# Mutating a minibinder against DinB

The target was the damage-inducible protein DinB from Bacillaceae, or possibly one domain of it. Its binding site was largely helical, with a loop along one edge, and mixed hydrophobic side chains with histidines and charged groups.

Target sequence: MSMLRDQYELVKQTRERLFEFCEGLDSSHYIQELEAFGWGSIRNLHVHVAMCYQAWLKRFGLKQEHVNIEDGQIKNVEEMRYLFEKVDQLVLQFLTKYEDVPNSLLKGKVSWQEEEEELSVLWLLTHTMTHEFHHKGQIVSIARHLGYTPPDTDLIIPADTEPLTAQ

Starting binder, 69 residues: MRPLTPDEEEFLQILADNRGDHARAYMLAAERFKINDAISALLLLEAWGSYYGGDEESARRYIIRLFER

Backbone model:
């Protein structure tokens, strides 16, 4: 199994810990927009993460149409989990096609300019995963501001003696 | 938490110097410290996310865990 595929499996486990934390929030806090931060709500940041995967891996990478999700279409963590099941299927499809050629350049249009970009498979996967963790940091900061204890001990590295397990 | 070693401070400096380009920050740190396994790559991502989210204490703890592997 490639290092990129193993990395994404760990990202998924980390995301599950964040979902579990978010399920413990007051439901109004999950969707509460905080003007002081300028990042919207926790829900808005989660939607933004999912849309980044779709824009870069589906539209740019796989040349497939995707449906934009407006933030208000996702109301709670249960609905967010369903959205991320689709992201998982997308990432696995992309990995199945490209994980063995990380330095291959993919050419495509981006929304902010007329000229096409050439971006490597490695860049696309790195950008989407670092983007997710960037916004995870923002989500945790919002939750801390709202008075919750962020999950700084929820790293999903198995105990010293347990390997990663497939479900 | 113990003080960071010079290498750990350099790792933190890479994140600080590349705050506006997180894919670049990730790739520079991974190349510099030869991060080439999935668990170490996850610790790098966790350190990055904590640092950018304003939780430098957590970021430093993830850095220590990464380097003590």
């Amino acid at each position: 199994m490639s290092m990129l595929r193993d990395q994404y499996e760990l990202v998924k486990q980390t995301r599950e810990r964040l979902f579990e934390f978010c399920e413990g929030l007051d439901s109004s806090h999950y969707i509460q927009e905080l003007e002081a931060f300028g990042w919207g709500s926790i829900r808005n940041l989660h939607v933004h993460v999912a849309m980044c995967y779709q824009a870069w891996l589906k539209r740019f990478g796989l040349k497939q149409e995707h449906v934009n999700i407006e933030d208000g279409q996702i109301k709670n963590v249960e609905e967010m989990r369903y959205l991320f099941e689709k992201v998982d299927q997308l990432v696995l499809q992309f990995l199945t096609k490209y994980e063995d050629v990380p330095n291959s350049l993919l050419k495509g249009k981006v929304s902010w300019q007329e000229e096409e970009e050439e971006l490597s498979v490695l860049w696309l996967l790195t950008h989407t995963m670092t983007h997710e963790f960037h916004h995870k940091g923002q989500i945790v900061s919002i939750a801390r501001h709202l008075g919750y204890t962020p999950p700084d001990t929820d790293l999903i590295i198995p105990a010293d003696t347990e390997p990663l397990t497939a479900q | 938490m113990r003080p960071l070693t010079p290498d750990e401070e350099e790792f933190l400096q890479i994140l600080a110097d590349n705050r506006g380009d997180h894919a670049r920050a990730y790739m520079l740190a991974a190349e510099r410290f030869k991060i080439n396994d999935a668990i170490s790559a996850l610790l790098l991502l966790e350190a990055w996310g904590s640092y950018y989210g304003g939780d430098e204490e957590s970021a430093r703890r993830y850095i220590i865990r990464l380097f003590e592997r």

The binder met this site mainly through its second and third helices. Each variant carried a mutation in the binder and was compared with the incumbent, the best design up to that point. However plausible, all structures and binding effects here are computed predictions, not measurements.

## E46→M

Bearing E46→M, the binder was predicted to bind much less strongly. E46, in helix 3, had rested against target F133 and L155 and formed a salt bridge with target K136. Methionine offered nonpolar surface but no charge, and the variant could not be placed reliably on the target. The lost ion pair was a likely cause.

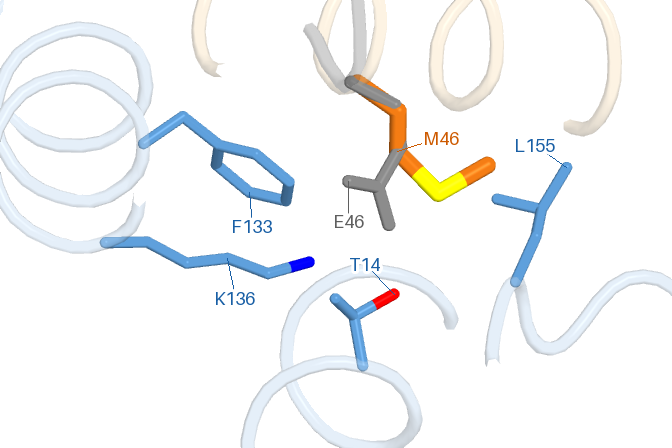
E46→M laid onto the incumbent's pose near target F133, K136 and L155, with the old side chain gray, the new one orange and target residues blue. Each close-up shows one of several predicted models, with close polar atoms joined by dashes; the text goes by what most predictions agree on, which may be fewer bonds.

## G49→D

There was reason to expect that G49→D would make binding far weaker. G49, in helix 3, only grazed target F133 and G137, and with aspartate no dependable binding geometry emerged. Glycine lets helices approach closely, so a charged side chain may have found neither room nor enough water there.

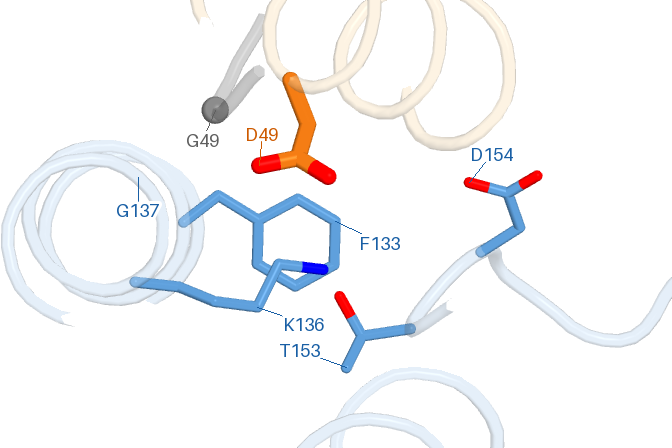
G49→D beside target F133, K136 and G137.

## E46→Y

In predicted binding, the E46→Y variant was severely impaired. An aromatic ring might have suited target F133, but tyrosine could not replace the salt bridge to target K136, and the modelled complex was uncertain. As with methionine, nonpolar surface appeared to be a poor exchange for negative charge.

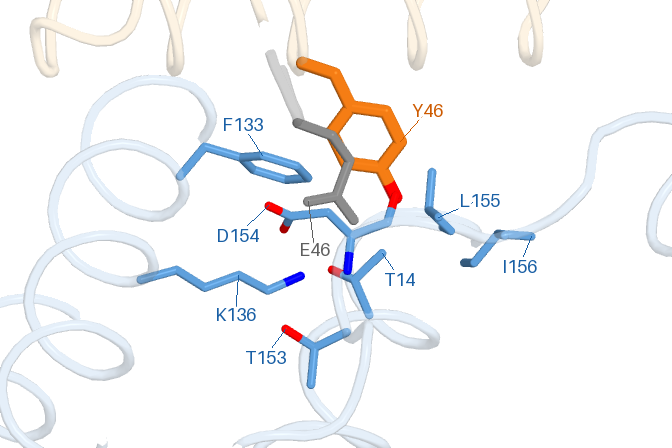
E46→Y near target F133, K136 and L155.

## R65→S

If R65→S were made, binding would probably be about the same. R65, in helix 4, had no consistent partner on the target, whereas serine hydrogen-bonded to the backbone of target A159. Binder Y62 also gained a hydrogen bond to target D154, but binder E46 came close to that same negative charge. These effects may have cancelled, and the starting design remained the incumbent.

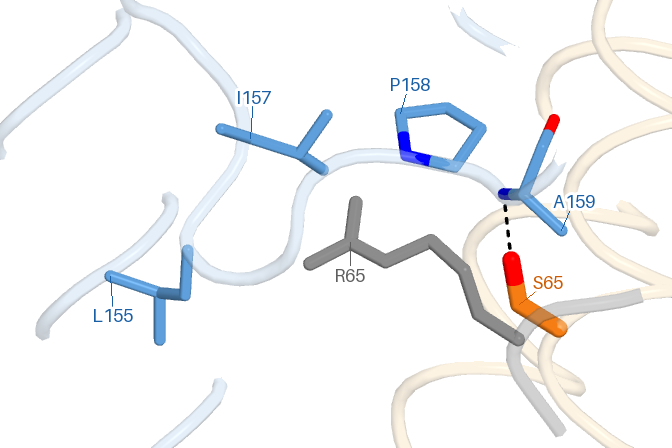
R65→S near target I157, P158 and A159.

## D55→F

The computed effect of D55→F was a steep fall in affinity. D55, in the loop after helix 3, had formed a salt bridge with target R144. Phenylalanine removed that pairing and added a bulky hydrophobic ring, leaving no well-defined complex. This edge of the site seemed to favor an acid.

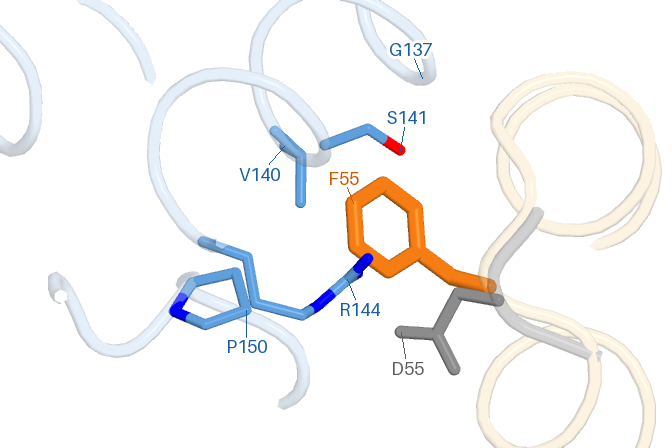
D55→F laid onto the incumbent's pose near target S141 and R144.

## E46→K

With E46→K, the binder was expected to bind far less strongly. The mutation put a positive charge where glutamate had paired with target K136, and no trustworthy arrangement was found. Repulsion may have contributed, although the uncharged replacements suggested that losing the acid was damaging enough.

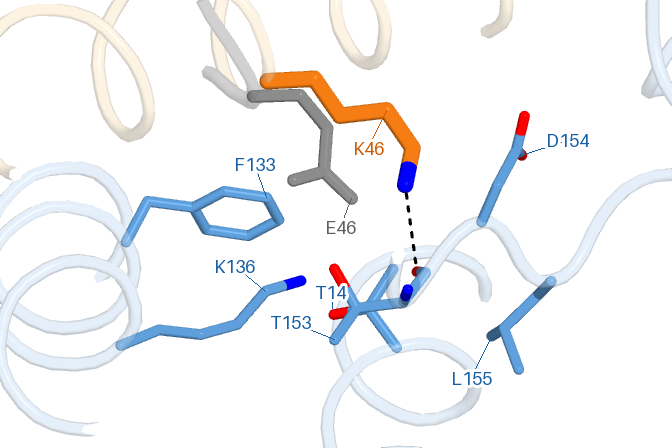
E46→K near target F133, K136 and D154.

## H22→D

The prediction for H22→D was much stronger binding. H22, in helix 2, had lain against target H127, T130 and H131, with a hydrogen bond to T130. Aspartate instead hydrogen-bonded to target H134, while binder Y62 gained contact with target I156. A compact carboxylate can accept hydrogen bonds from histidines, which plausibly suited this cluster better than another imidazole ring. This variant became the incumbent.

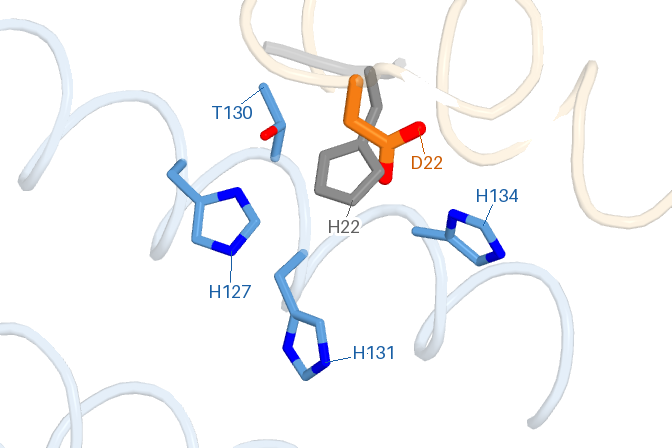
H22→D among target H127, T130, H131 and H134.

## A23→L

Modelled binding of the A23→L variant was greatly impaired. In the incumbent, A23 of helix 2 touched target W123 and H127. Leucine kept W123 and reached target T126, but lost H127. Although binder W48 gained contact with target H134, binder M27, L45 and Y62 parted from target W123, M129 and I156, respectively. Such scattered losses suggested that the longer side chain had shifted the binder.

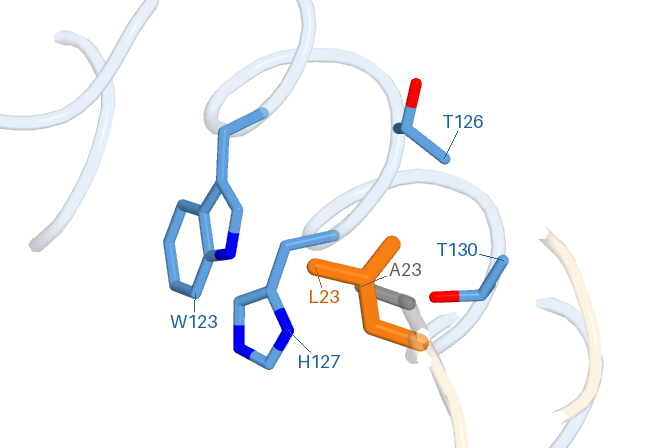
A23→L near target W123, T126 and H127.

## I35→V

Binding would probably be little affected by I35→V. Neither side chain at this loop position made sustained contact with the target. Elsewhere, binder W48 gained contact with target T130 and binder R65 paired with target D154, while binder Y62 left target I156. These shifts brought no clear net benefit, and I35 was retained.

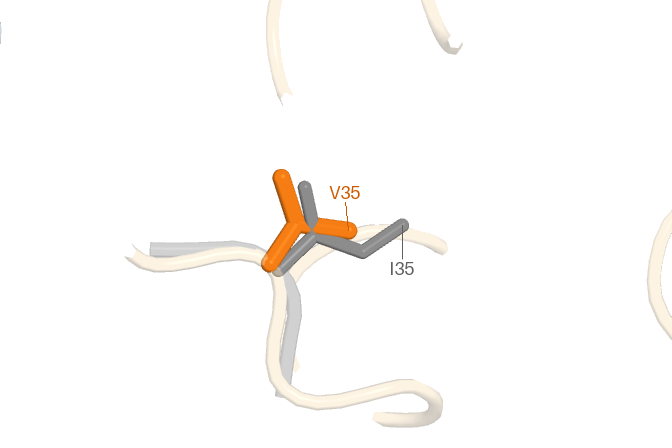
I35→V, with no target residue close enough to be drawn.

## E46→K in the D22 background

Applied to the incumbent carrying D22, E46→K sharply lowered predicted affinity. Glutamate had still touched target F133 and paired with target K136, and lysine again left the binder's placement unresolved. The gain at position 22 apparently could not make up for reversing this charge.

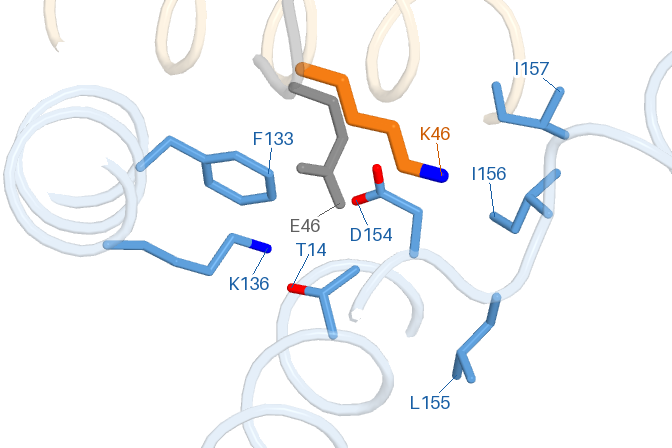
E46→K near target F133, K136 and L155.

## M27→K

Carrying M27→K, the binder was predicted to bind much more weakly. M27, in helix 2, had covered target L122, W123 and T126, whereas lysine made no lasting contact. Binder L43 and Y62 also lost target I156, although binder W48 gained target T130 and H134. Lysine is as flexible as methionine, but its charged tip is costly to bury, which probably kept it off this largely nonpolar patch.

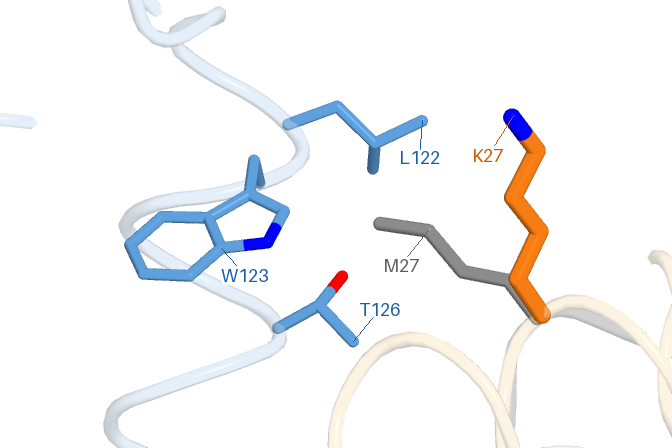
M27→K near target L122, W123 and T126.

## A23→V

There were grounds to expect far stronger binding from A23→V. Valine preserved alanine's contacts with target W123 and H127 and added target T126. Its neighbor D22 gained hydrogen bonds to target H127 and T130, and binder L42 reached target V11, though binder M27 lost target W123 and binder L43 lost target I156. Valine seemed to fill a shallow space that leucine had overfilled. The new incumbent carried H22→D + A23→V.

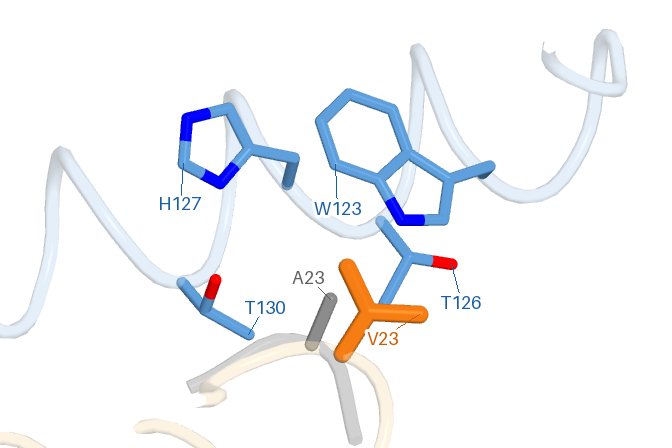
A23→V near target W123, T126, H127 and T130.

## D22→P

In computed binding, the D22→P variant was badly impaired. Aspartate had hydrogen-bonded to target H127 and T130, but proline held no steady contact. Binder W48 also lost its hydrogen bond to the backbone of target T130, while binder L45 gained contact with target Q7. Proline has no polar side-chain group to replace the carboxylate, and its ring may also have strained helix 2.

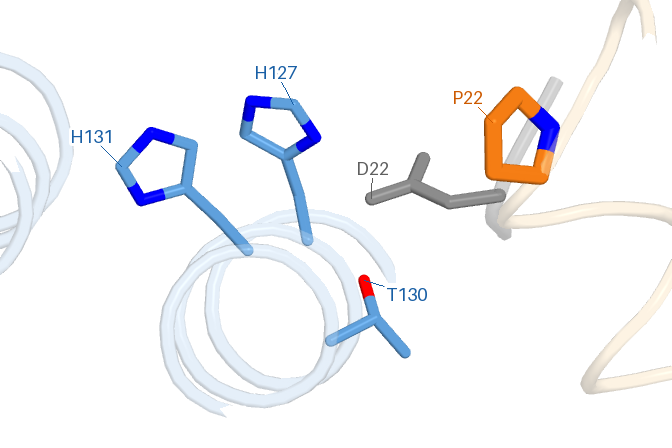
D22→P near target H127, T130 and H131.

## D22→H

If the original residue were restored by D22→H, binding would probably be weakened. Histidine leaned against target H134 without reproducing aspartate's hydrogen bonds to target H127 and T130. The reversion supported a preference for aspartate that held with either alanine or valine at position 23.

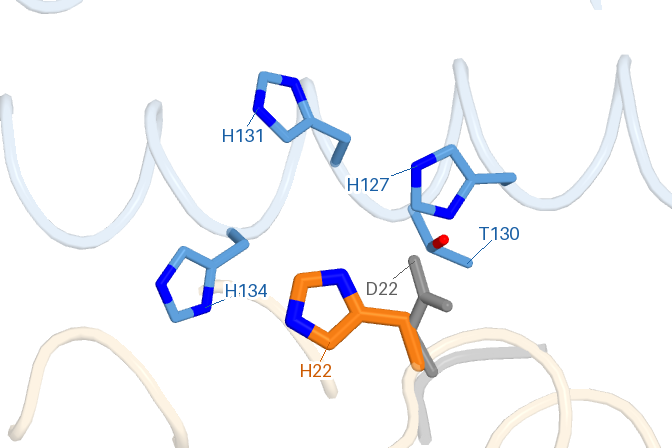
D22→H among target H127, T130, H131 and H134.

## Y52→S

The predicted effect of Y52→S was to raise affinity. Y52, in helix 3, had simply rested against target H134. Serine kept that contact and added hydrogen bonds to H134 through both its side chain and its backbone. Binder L45 gained contact with target Q7, while binder W48 lost H134. The smaller residue probably let polar groups approach the histidine more closely, and the mutation joined the incumbent.

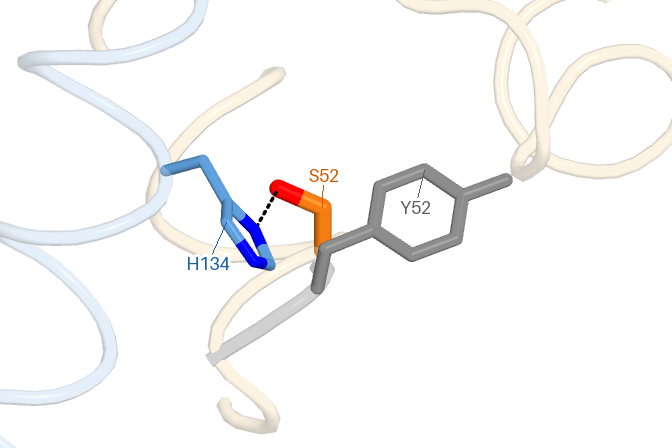
Y52→S beside target H134.

## D37→N

Bearing D37→N, the binder was expected to bind with roughly unchanged strength. Both side chains at this loop position only brushed target M3, and binder L43 gained contact with target I157. The charge seemed to matter little at this peripheral position, and D37 was retained.

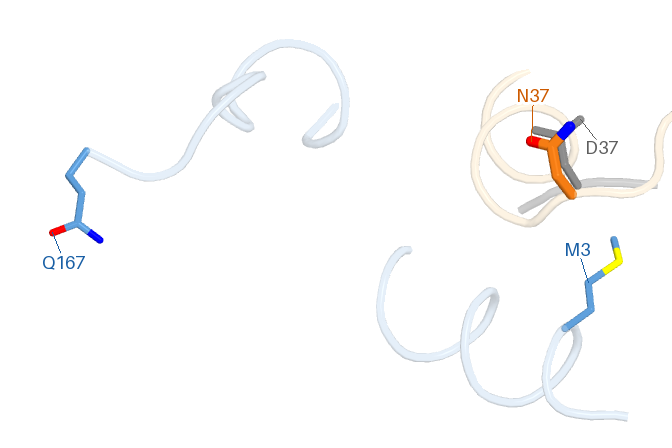
D37→N near target M3 and Q167.

## V23→L

There was reason to expect that V23→L would make binding much weaker. Leucine kept valine's contacts with target W123 and T126 but lost target H127. Binder D22 gave up its hydrogen bonds to target H127 and T130 for one to H134, and binder M27 left target L122. As in the earlier leucine variant, extra length appeared to disturb the neighboring contacts, so V23 stayed.

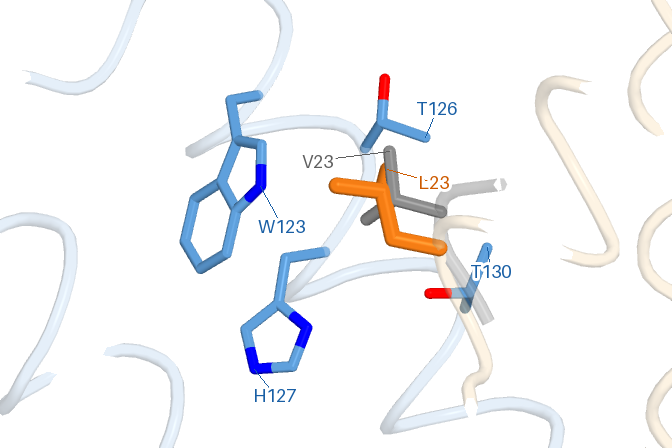
V23→L near target W123, T126, H127 and T130.

## What the target asks of a binder

The best design combined H22→D + A23→V + Y52→S. It had a confidently modelled interface and was predicted to bind far better than the starting design.

Final binder: MRPLTPDEEEFLQILADNRGDDVRAYMLAAERFKINDAISALLLLEAWGSYSGGDEESARRYIIRLFER

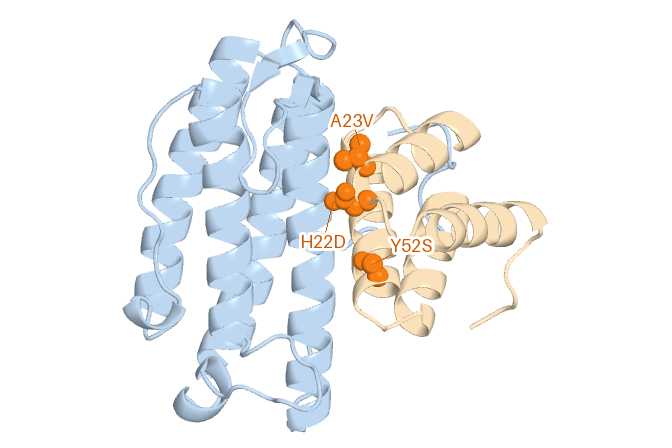
The whole final complex, with the target pale blue, the binder pale orange and side chains that differ from the start as orange spheres.

The predictions favored small polar side chains facing the target's histidines: aspartate at binder position 22, hydrogen-bonding to target H127 and T130, and serine at 52, hydrogen-bonding to target H134. Nearby, the patch around target L122, W123 and T126 favored nonpolar residues of suitable size, with valine at binder position 23 and methionine at 27.

Binder L42 and L45 supplied a hydrophobic center against target L10, M129, F133 and L155, flanked by binder Y26 and W48 against target T130. These binder residues were never mutated, so their importance was inferred from contacts alone. The acids had more direct support, since every tested replacement of binder E46 or D55, the partners of target K136 and R144, was strongly disfavored.

Beyond preserving those acids, the predictions favored keeping glycine at binder position 49 and avoiding aspartate there, proline or histidine at 22, leucine at 23 and lysine at 27. Positions 35, 37 and 65 tolerated the substitutions tried, although R65 was tested before it came to pair with target D152 and D154, as it did in the final model.